# Nanobody variants against topoisomerase II: a design review

Target, topoisomerase II (possibly a single domain): MRILMPLVVLMSLLTNPARASDDGSAAQSVIRAQEQALARDDGPTAYAQAAPEIQALFPTVDVFMAMVRSGYPPIYRHRSFEFGPSQAADGTIAQRVHIVDAEGEAWEALYTLRTLPDGSLKITGCSLLKAGQSV

Starting nanobody: QVQLVESGGGVVQPGRSLRLSCAASGFTLSDLLMGWYRQAPGKQRELVAQINDDGDLINYADSVKGRFTISRDNSKNTMYLQMNSLKPEDTAVYYCAKFSFEYYEDNLLYWGQGTQVTVSS

In silico complex, binder last:
């Protein structure tokens, strides 16, 4: 069978989609570093992933960790943590995460990240929605 | 509807005390991380004190340690800030805050309208 069909066209289409993996891999690495740090109670490493504006609201590692434990229990402790789609525009990334919490409840997290002037990518926010809820 | 209402501010002399209250409505404090923030003229809003849901984890800004005490009375749905040994540097609008994470909101913290504290000789 001839493989002379337009492979170049197919490769171009595959190499130029708006793919979550290209824009999202750096975001997923930052989020995973924070998730793993939280899992081992490594407050300094978890805090380091937060953008300066988050650190300004929670100015110490202890204050930040208290916020995470109280406000984000599904992120602090969970049974599963699976990356979903990401979207990127103008140095900002939105990354979805599908979470099953320690009690077996399903959640969707939306992380937002931005690139700082020094080129580092940092978490600017996280919102939780229990799965199956609608606006 | 969620509301936080601060009260207890006023004008006092240095070395005196004030007690701020934060009354919550439309939600129950008992399961929430809460805090006091303040904003002095020309400065950014800064953390003063933070208290977790059980009251067993408390954090203070270094500038207020030993002088201020945060507490909560979940039966009254109210958080307090006892401010002793007040200094002119404590002059600010004081905000009660709760952590919010349920929706795409503009901020991680929901604020009351604030109460003015003025410490002047």
């Amino acid at each position: 069978m001839r493989i002379l069909m337009p492979l170049v066209v197919l490769m171009s289409l595959l190499t130029n989609p708006a793919r979550a993996s290209d824009d999202g891999s750096a975001a997923q690495s930052v989020i995973r570093a924070q998730e793993q740090a939280l899992a081992r109670d490594d407050g300094p490493t978890a805090y380091a992933q937060a953008a300066p504006e988050i650190q300004a609201l929670f100015p110490t590692v202890d204050v930040f960790m208290a916020m995470v434990r109280s406000g984000y229990p599904p992120i602090y402790r969970h049974r599963s943590f699976e990356f979903g789609p990401s979207q990127a525009a103008d140095g900002t990334i939105a990354q979805r995460v599908h979470i099953v919490d320690a009690e077996g409840e399903a959640w969707e997290a939306l992380y937002t990240l931005r690139t700082l002037p020094d080129g580092s990518l940092k978490i600017t926010g996280c919102s939780l929605l229990k799965a199956g809820q609608s606006v | 509807q969620v509301q936080l209402v601060e009260s207890g501010g006023g004008v006092v002399q240095p070395g005196r005390s004030l007690r701020l209250s934060c009354a919550a409505s439309g939600f129950t404090l008992s399961d929430l991380l809460m805090g006091w923030y303040r904003q002095a003229p020309g400065k950014q809003r800064e953390l003063v004190a933070q208290i977790n849901d059980d009251g067993d984890l408390i954090n203070y800004a270094d500038s207020v340690k030993g002088r201020f005490t945060i507490s909560r009375d979940n039966s009254k749905n109210t958080m307090y800030l006892q401010m002793n040994s007040l200094k002119p540097e404590d002059t600010a609008v004081y905000y009660c805050a709760k952590f919010s994470f349920e929706y795409y909101e503009d901020n991680l913290l929901y604020w009351g309208q604030g109460t003015q504290v003025t410490v002047s000789s």

The target site combined helical residues, including Ile54, Leu57, Val63, Ala66, Met67, Ser70 and Gly71, with loop residues such as Phe58, Pro59 and Tyr72. Strands contributed Arg96, Glu108, Leu110 and Cys126 through Leu129. Numbering is sequential along each chain and follows no antibody scheme.

All structures and outcomes here were computed, and none was measured. Each trial mutated the running best, initially the starting nanobody, and only improvements were carried forward.

## 1. Leu57 to Phe

Changing the binder's Leu57 to Phe in CDR2 made predicted binding weaker. Neither the start nor this larger, aromatic variant could be placed reliably on the target, so no contacts explained the difference.

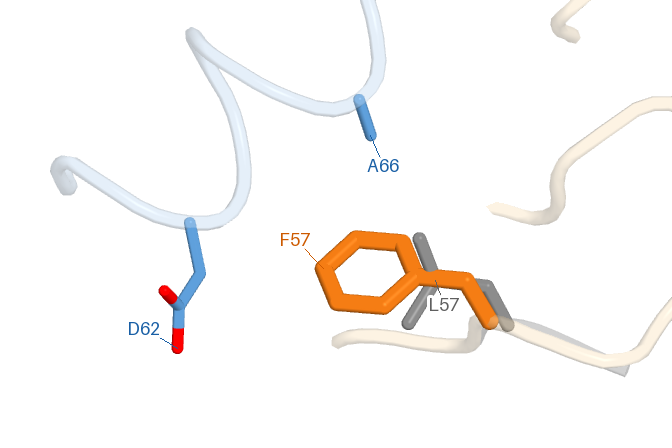
Leu57 to Phe, with the old side chain in gray, the new one in orange, and target Asp62 and Ala66 in blue. Dashes in these pictures mark polar contacts in a single prediction; the text goes by what most predictions agree on, which may be fewer bonds.

## 2. Phe99 to Asn

Computed binding went down with Phe99 to Asn in CDR3. The pose was again uncertain before and after. Trading an aromatic ring for a small amide may have removed useful hydrophobic surface.

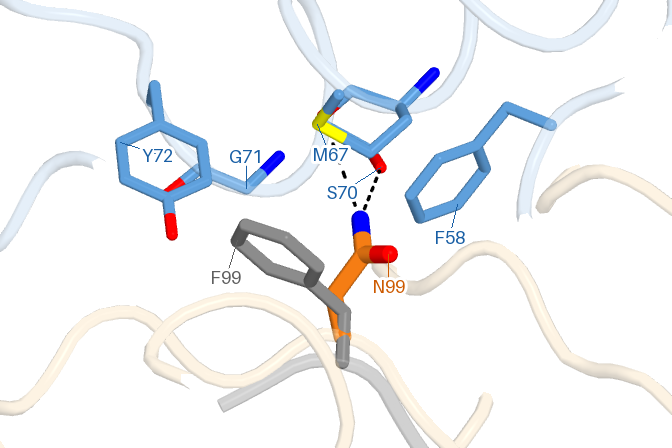
Phe99 to Asn, with target Phe58, Met67, Ser70, Gly71 and Tyr72.

## 3. Leu57 to Asn

Leu57 to Asn in CDR2 brought a predicted gain and became the running best. The nanobody now had a well-defined pose, in which Asn57 only grazed target Ala66. A small polar residue plausibly suited this marginal position better than leucine or phenylalanine, although so light a contact could hardly explain the gain.

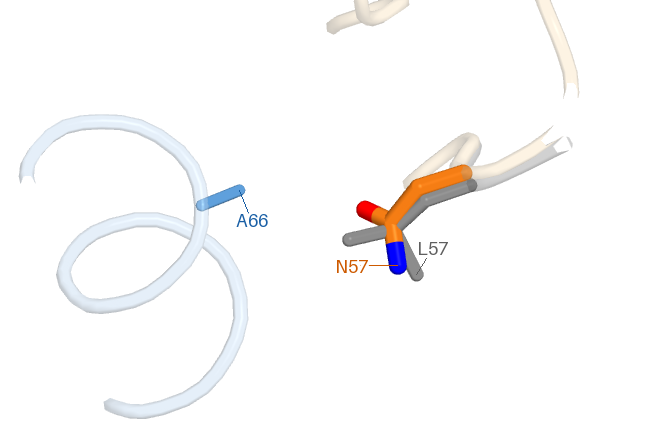
Leu57 to Asn beside target Ala66.

## 4. Phe101 to Trp

With Phe101 to Trp in CDR3, predicted binding was far weaker. Phe101 had rested against target Gly71 and Tyr72 while its backbone hydrogen-bonded to that of target Leu128. The variant had no dependable pose, perhaps because the larger indole did not fit that arrangement.

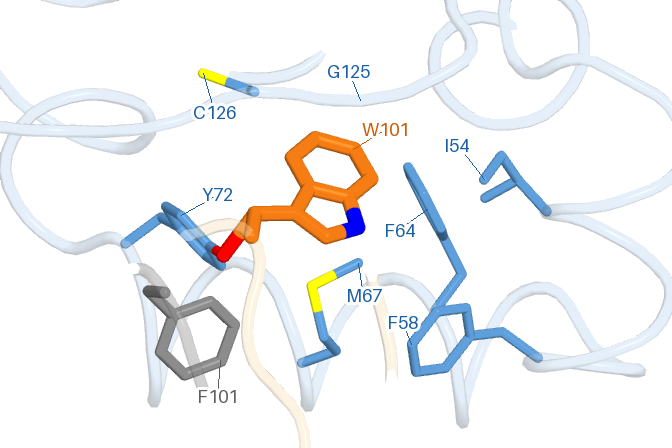
Phe101 to Trp, with target Ile54, Phe58, Met67, Tyr72 and Cys126.

## 5. Tyr103 to Ser

Tyr103 to Ser in CDR3 left computed binding about level, and tyrosine was retained. Its ring had lain along target Ser127, Leu128 and Leu129, whereas serine made a backbone hydrogen bond to Ser127. Either that bond offset the lost packing or the ring contributed little in this design.

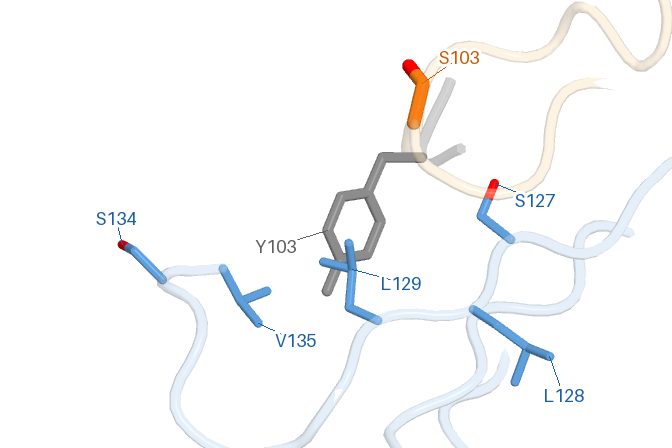
Tyr103 to Ser, with target Ser127, Leu128 and Leu129.

## 6. Gln50 to Tyr and Asn57 to Ile

Pairing Gln50 to Tyr with Asn57 to Ile, both in CDR2, caused a large predicted loss. Gln50 had touched target Val63 and hydrogen-bonded to its backbone, while Asn57 had brushed target Ala66. The pose became uncertain. Isoleucine made position 57 hydrophobic again, but the bulk of Tyr50 could equally have been responsible.

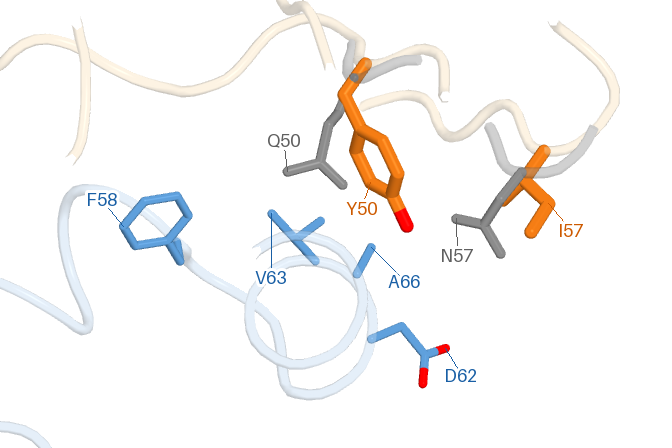
Gln50 to Tyr and Asn57 to Ile, with target Phe58, Asp62, Val63 and Ala66.

## 7. Gln50 to Lys and Tyr103 to Leu

The variant combining Gln50 to Lys and Tyr103 to Leu was far inferior by the score. The original residues had met target Val63 and the Ser127 to Leu129 strand, respectively, and their replacements could not be placed reliably. Since position 103 had tolerated serine, a poorly accommodated charge on Lys50 was a reasonable suspect, though it was not tested alone.

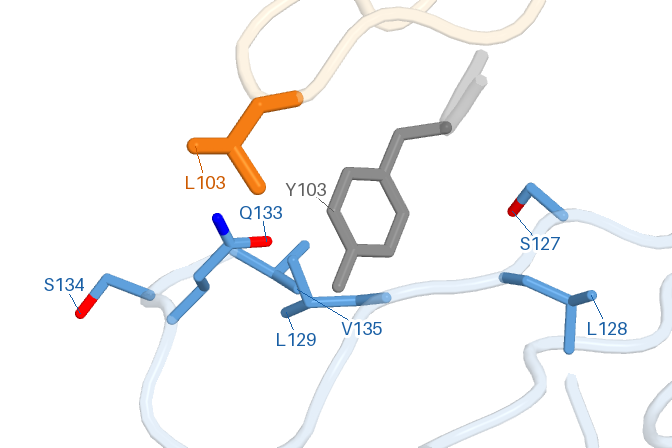
Tyr103 to Leu, laid onto the earlier design's pose, with target Ser127, Leu128 and Leu129.

## 8. Phe101 to Pro

Computed binding went up with Phe101 to Pro, which joined Asn57 in the running best. Proline kept the contacts with target Gly71 and Tyr72 and the backbone bond to Leu128, so these needed no aromatic ring. Elsewhere, binder Leu108 reached target Ile54, and binder Leu109 took over from Phe99 against target Phe58. The smaller, more rigid residue may have let CDR3 settle differently.

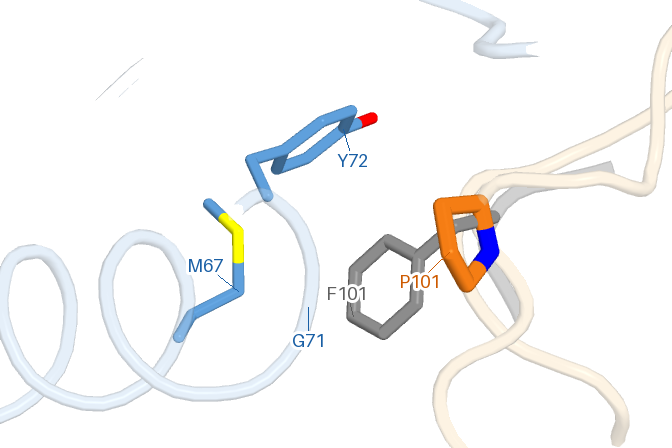
Phe101 to Pro, with target Met67, Gly71 and Tyr72.

## 9. Leu33 to Gln

Leu33 to Gln in CDR1 made predicted binding much weaker. Leucine had sat against target Met67 and Ser70. Glutamine still touched Met67 and formed hydrogen bonds with both, and binder Leu108 gained contact with target Tyr72. The new bonds probably failed to repay the cost of stripping water from an amide beside methionine.

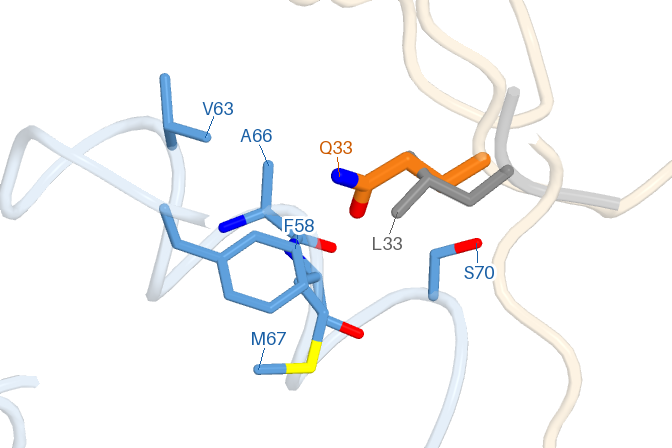
Leu33 to Gln, with target Phe58, Val63, Ala66, Met67 and Ser70.

## 10. Leu32 to Phe and Pro101 to Ser

Together, Leu32 to Phe in CDR1 and Pro101 to Ser in CDR3 produced a large predicted gain, and both entered the running best. Leu32 had made no consistent contact, and Phe32 only skimmed target Ser70. Ser101 kept proline's contact with target Tyr72 and its backbone bond to Leu128, but now hydrogen-bonded to the backbone of Gly71.

Binder Asp53 also gained a hydrogen bond to target Ser70, Phe99 returned to target Phe58, and Tyr103 paired its backbone with target Leu128. Releasing proline's constraint may have improved the fit along the strand, but the two mutations' contributions could not be separated.

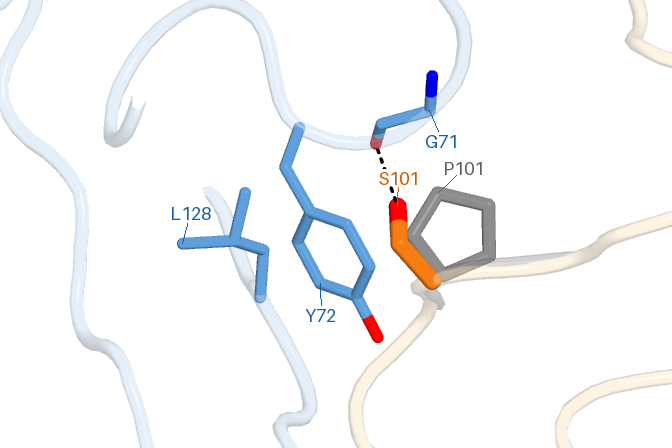
Pro101 to Ser, with target Gly71, Tyr72 and Leu128.

## 11. Ser101 to Thr and Leu108 to Asp

Computed binding went down sharply with Ser101 to Thr and Leu108 to Asp in CDR3. Threonine kept the bond to target Gly71 but lost the backbone pairing with Leu128, and binder Tyr103 came away from target Leu110 and Ser127. Asp108 stayed loosely near target Ile54, Tyr72 and Cys126, without leucine's light contact with Phe58. Threonine's branching, a charge near hydrophobic residues, or both may have been unfavorable.

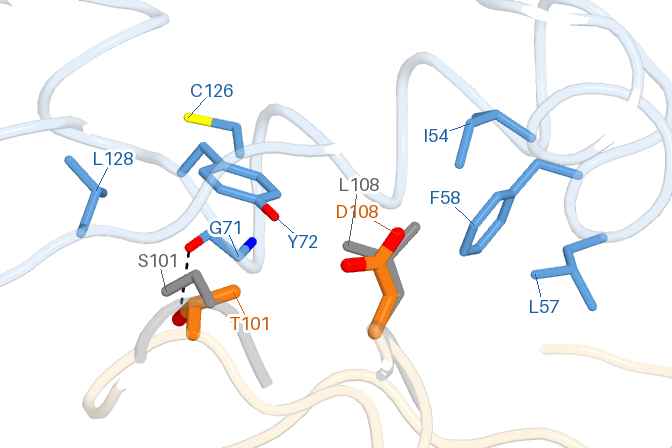
Ser101 to Thr and Leu108 to Asp, with target Ile54, Phe58, Gly71, Tyr72 and Leu128.

## 12. Tyr104 to Asn

Predicted binding was essentially unchanged by Tyr104 to Asn in CDR3, and the mutation was not kept. Tyrosine had leaned on target Leu129, whereas asparagine found no lasting partner. That contact therefore appeared dispensable.

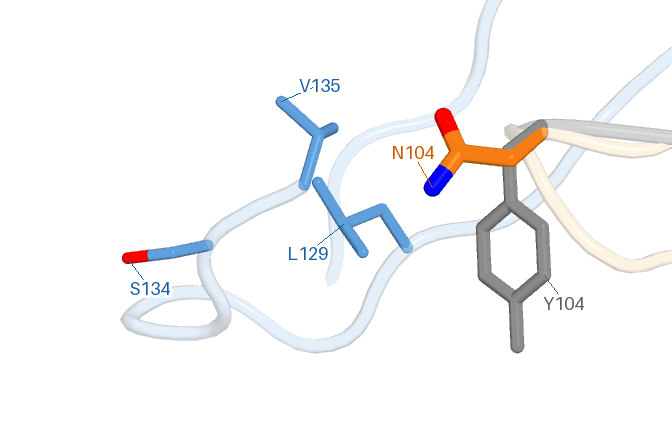
Tyr104 to Asn, with target Leu129, Ser134 and Val135.

## 13. Leu109 to Asn

Leu109 to Asn in CDR3 was far inferior by the score. Leucine had nestled against target Leu57 and Phe58, and asparagine held neither. Binder Tyr104 also lost target Leu129, but that contact had mattered little in trial 12. The missing hydrophobic packing at position 109 was thus the likelier cause.

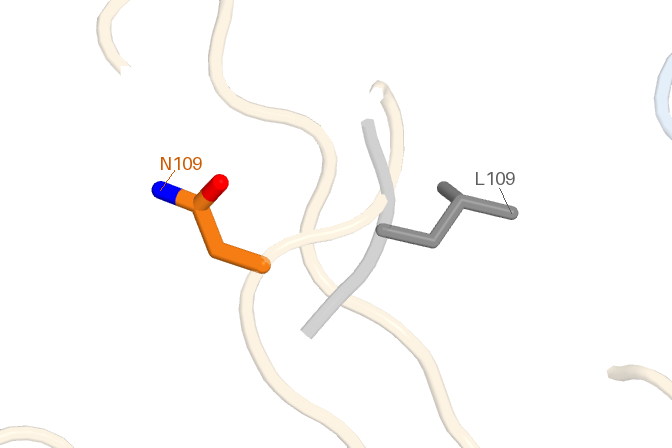
Leu109 to Asn, with the old binder laid onto the new pose and no target residue close enough to draw.

## 14. Asn59 to Tyr and Tyr103 to Trp

A large predicted loss followed Asn59 to Tyr in CDR2 and Tyr103 to Trp in CDR3. Position 59 still touched target Val63, but binder Gln50 no longer did. Trp103 preserved tyrosine's strand packing and backbone bond and spread onto target Arg96 and Glu108, while losing the hydrogen bond to Arg96. Either that loss or crowding around Val63 may have outweighed the broader contact.

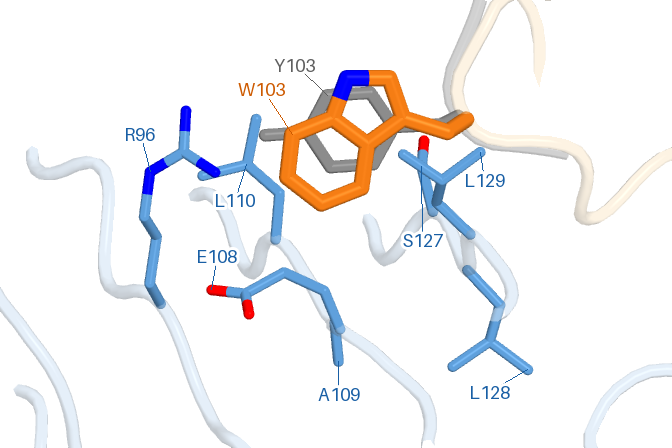
Tyr103 to Trp, with target Arg96, Glu108, Leu110 and Ser127 through Leu129.

## 15. Gln50 to Asn and Glu102 to Pro

Gln50 to Asn in CDR2 with Glu102 to Pro in CDR3 left predicted binding far weaker. Gln50 had contacted target Val63, and Glu102 had lightly met target Ser127 and Leu128. No clear pose remained. Asparagine may have been too short, or proline may have distorted the backbone between the binder residues that paired with Leu128.

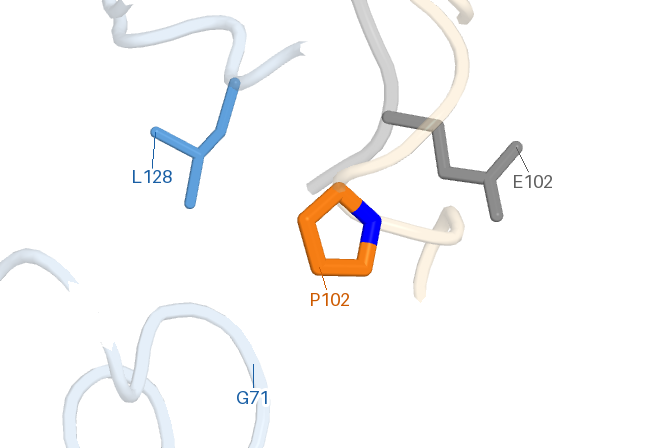
Glu102 to Pro, with target Gly71 and Leu128.

## 16. Asn57 to Tyr and Leu109 to Trp

With Asn57 to Tyr and Leu109 to Trp, computed binding went down steeply. Asn57 had just reached target Ala66, and Leu109 had covered target Leu57 and Phe58, but the variant's placement was unresolved. An aromatic at binder position 57 had already fared poorly in trial 1, and tryptophan may also have been too large for leucine's place.

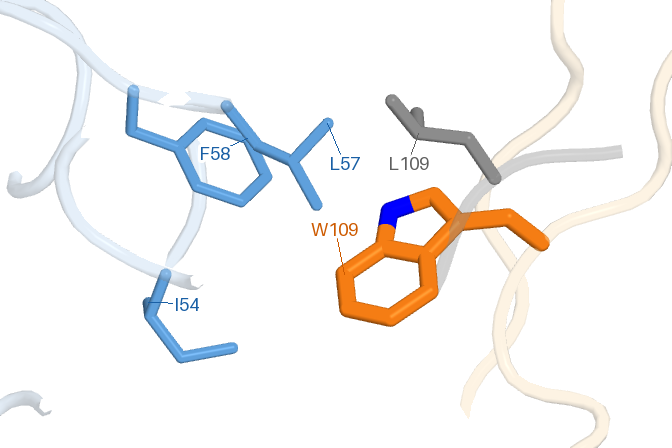
Leu109 to Trp, with target Ile54, Leu57 and Phe58.

## 17. Leu33 to Ile and Glu102 to Arg

Combining Leu33 to Ile with Glu102 to Arg gave a design greatly inferior by the score. Leu33 had lain against target Met67 and Ser70, with Glu102 at the fringe of target Ser127 and Leu128. Without a trustworthy new pose, the contacts could not distinguish the effect of altered branching from that of charge reversal.

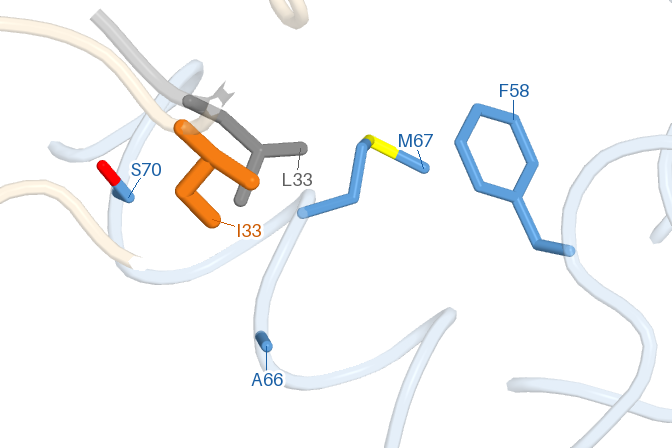
Leu33 to Ile, with target Phe58, Ala66, Met67 and Ser70.

## 18. Gln50 to Leu and Ser101 to Thr

Gln50 to Leu and Ser101 to Thr together led to a large predicted loss. Gln50's contact with target Val63 and Ser101's bonds to target Gly71 and Leu128 gave way to an indeterminate pose. Threonine had also featured in the loss in trial 11, suggesting little tolerance for its extra methyl group, but neither trial isolated it.

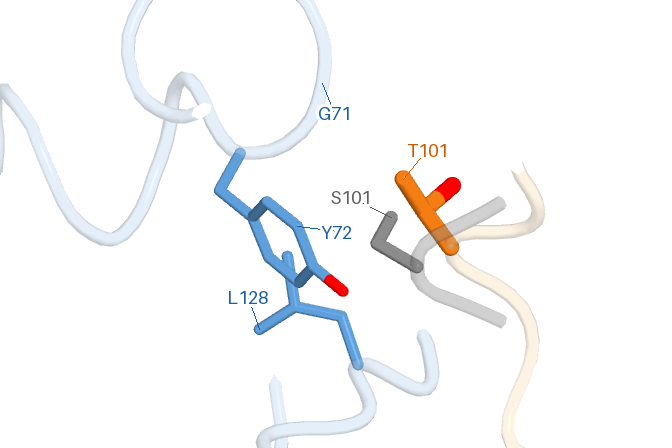
Ser101 to Thr, with target Gly71, Tyr72 and Leu128.

## The overall best design

The design from trial 10 ranked highest, with predicted binding far stronger than the start's and a confidently modelled interface. It carried Leu32 to Phe, Leu57 to Asn and Phe101 to Ser, the last by way of proline.

Final nanobody: QVQLVESGGGVVQPGRSLRLSCAASGFTLSDFLMGWYRQAPGKQRELVAQINDDGDNINYADSVKGRFTISRDNSKNTMYLQMNSLKPEDTAVYYCAKFSSEYYEDNLLYWGQGTQVTVSS

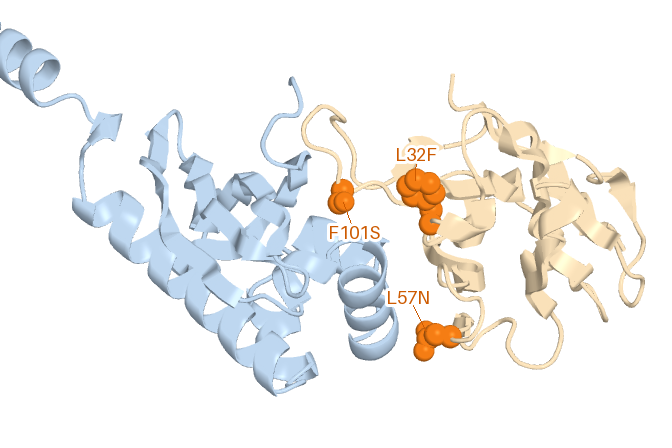
The final complex, with the target pale blue, the binder pale orange, and the side chains that differ from the start as orange spheres.

## What this target wants from a binder

The predictions favored hydrophobic cover for target Leu57, Phe58 and Met67. Binder Leu33 and Leu109 had the clearest support, since a polar amide at either position alone caused a large predicted loss. Aromatic Phe99 spanned target Phe58, Met67, Gly71 and Tyr72. The binder's framework also contributed, although it was never varied: Tyr37 and Trp111 met target Leu57, and Leu47 met target Pro59 and Val63.

Along the target strand, the favored arrangement paired the backbones of binder positions 101 and 103 with Leu128. Position 101 did best with a small residue, particularly serine accompanied by Phe32. Binder Tyr103 hydrogen-bonded to target Arg96, though serine had served equally well in an earlier design, and Tyr104 appeared replaceable.

In CDR2, the predictions favored modest polar side chains: Asn57 near target Ala66, the unvaried Asp53 bonded to target Ser70, and Gln50 and Asn59 against target Val63.

They argued against tryptophan at binder position 101, leucine or phenylalanine at 57, and polar amides at 33, 99 or 109. Changes at 50, 59, 102 and 108, like threonine at 101, appeared only in double mutants with weaker predicted binding, so the case against each was less certain.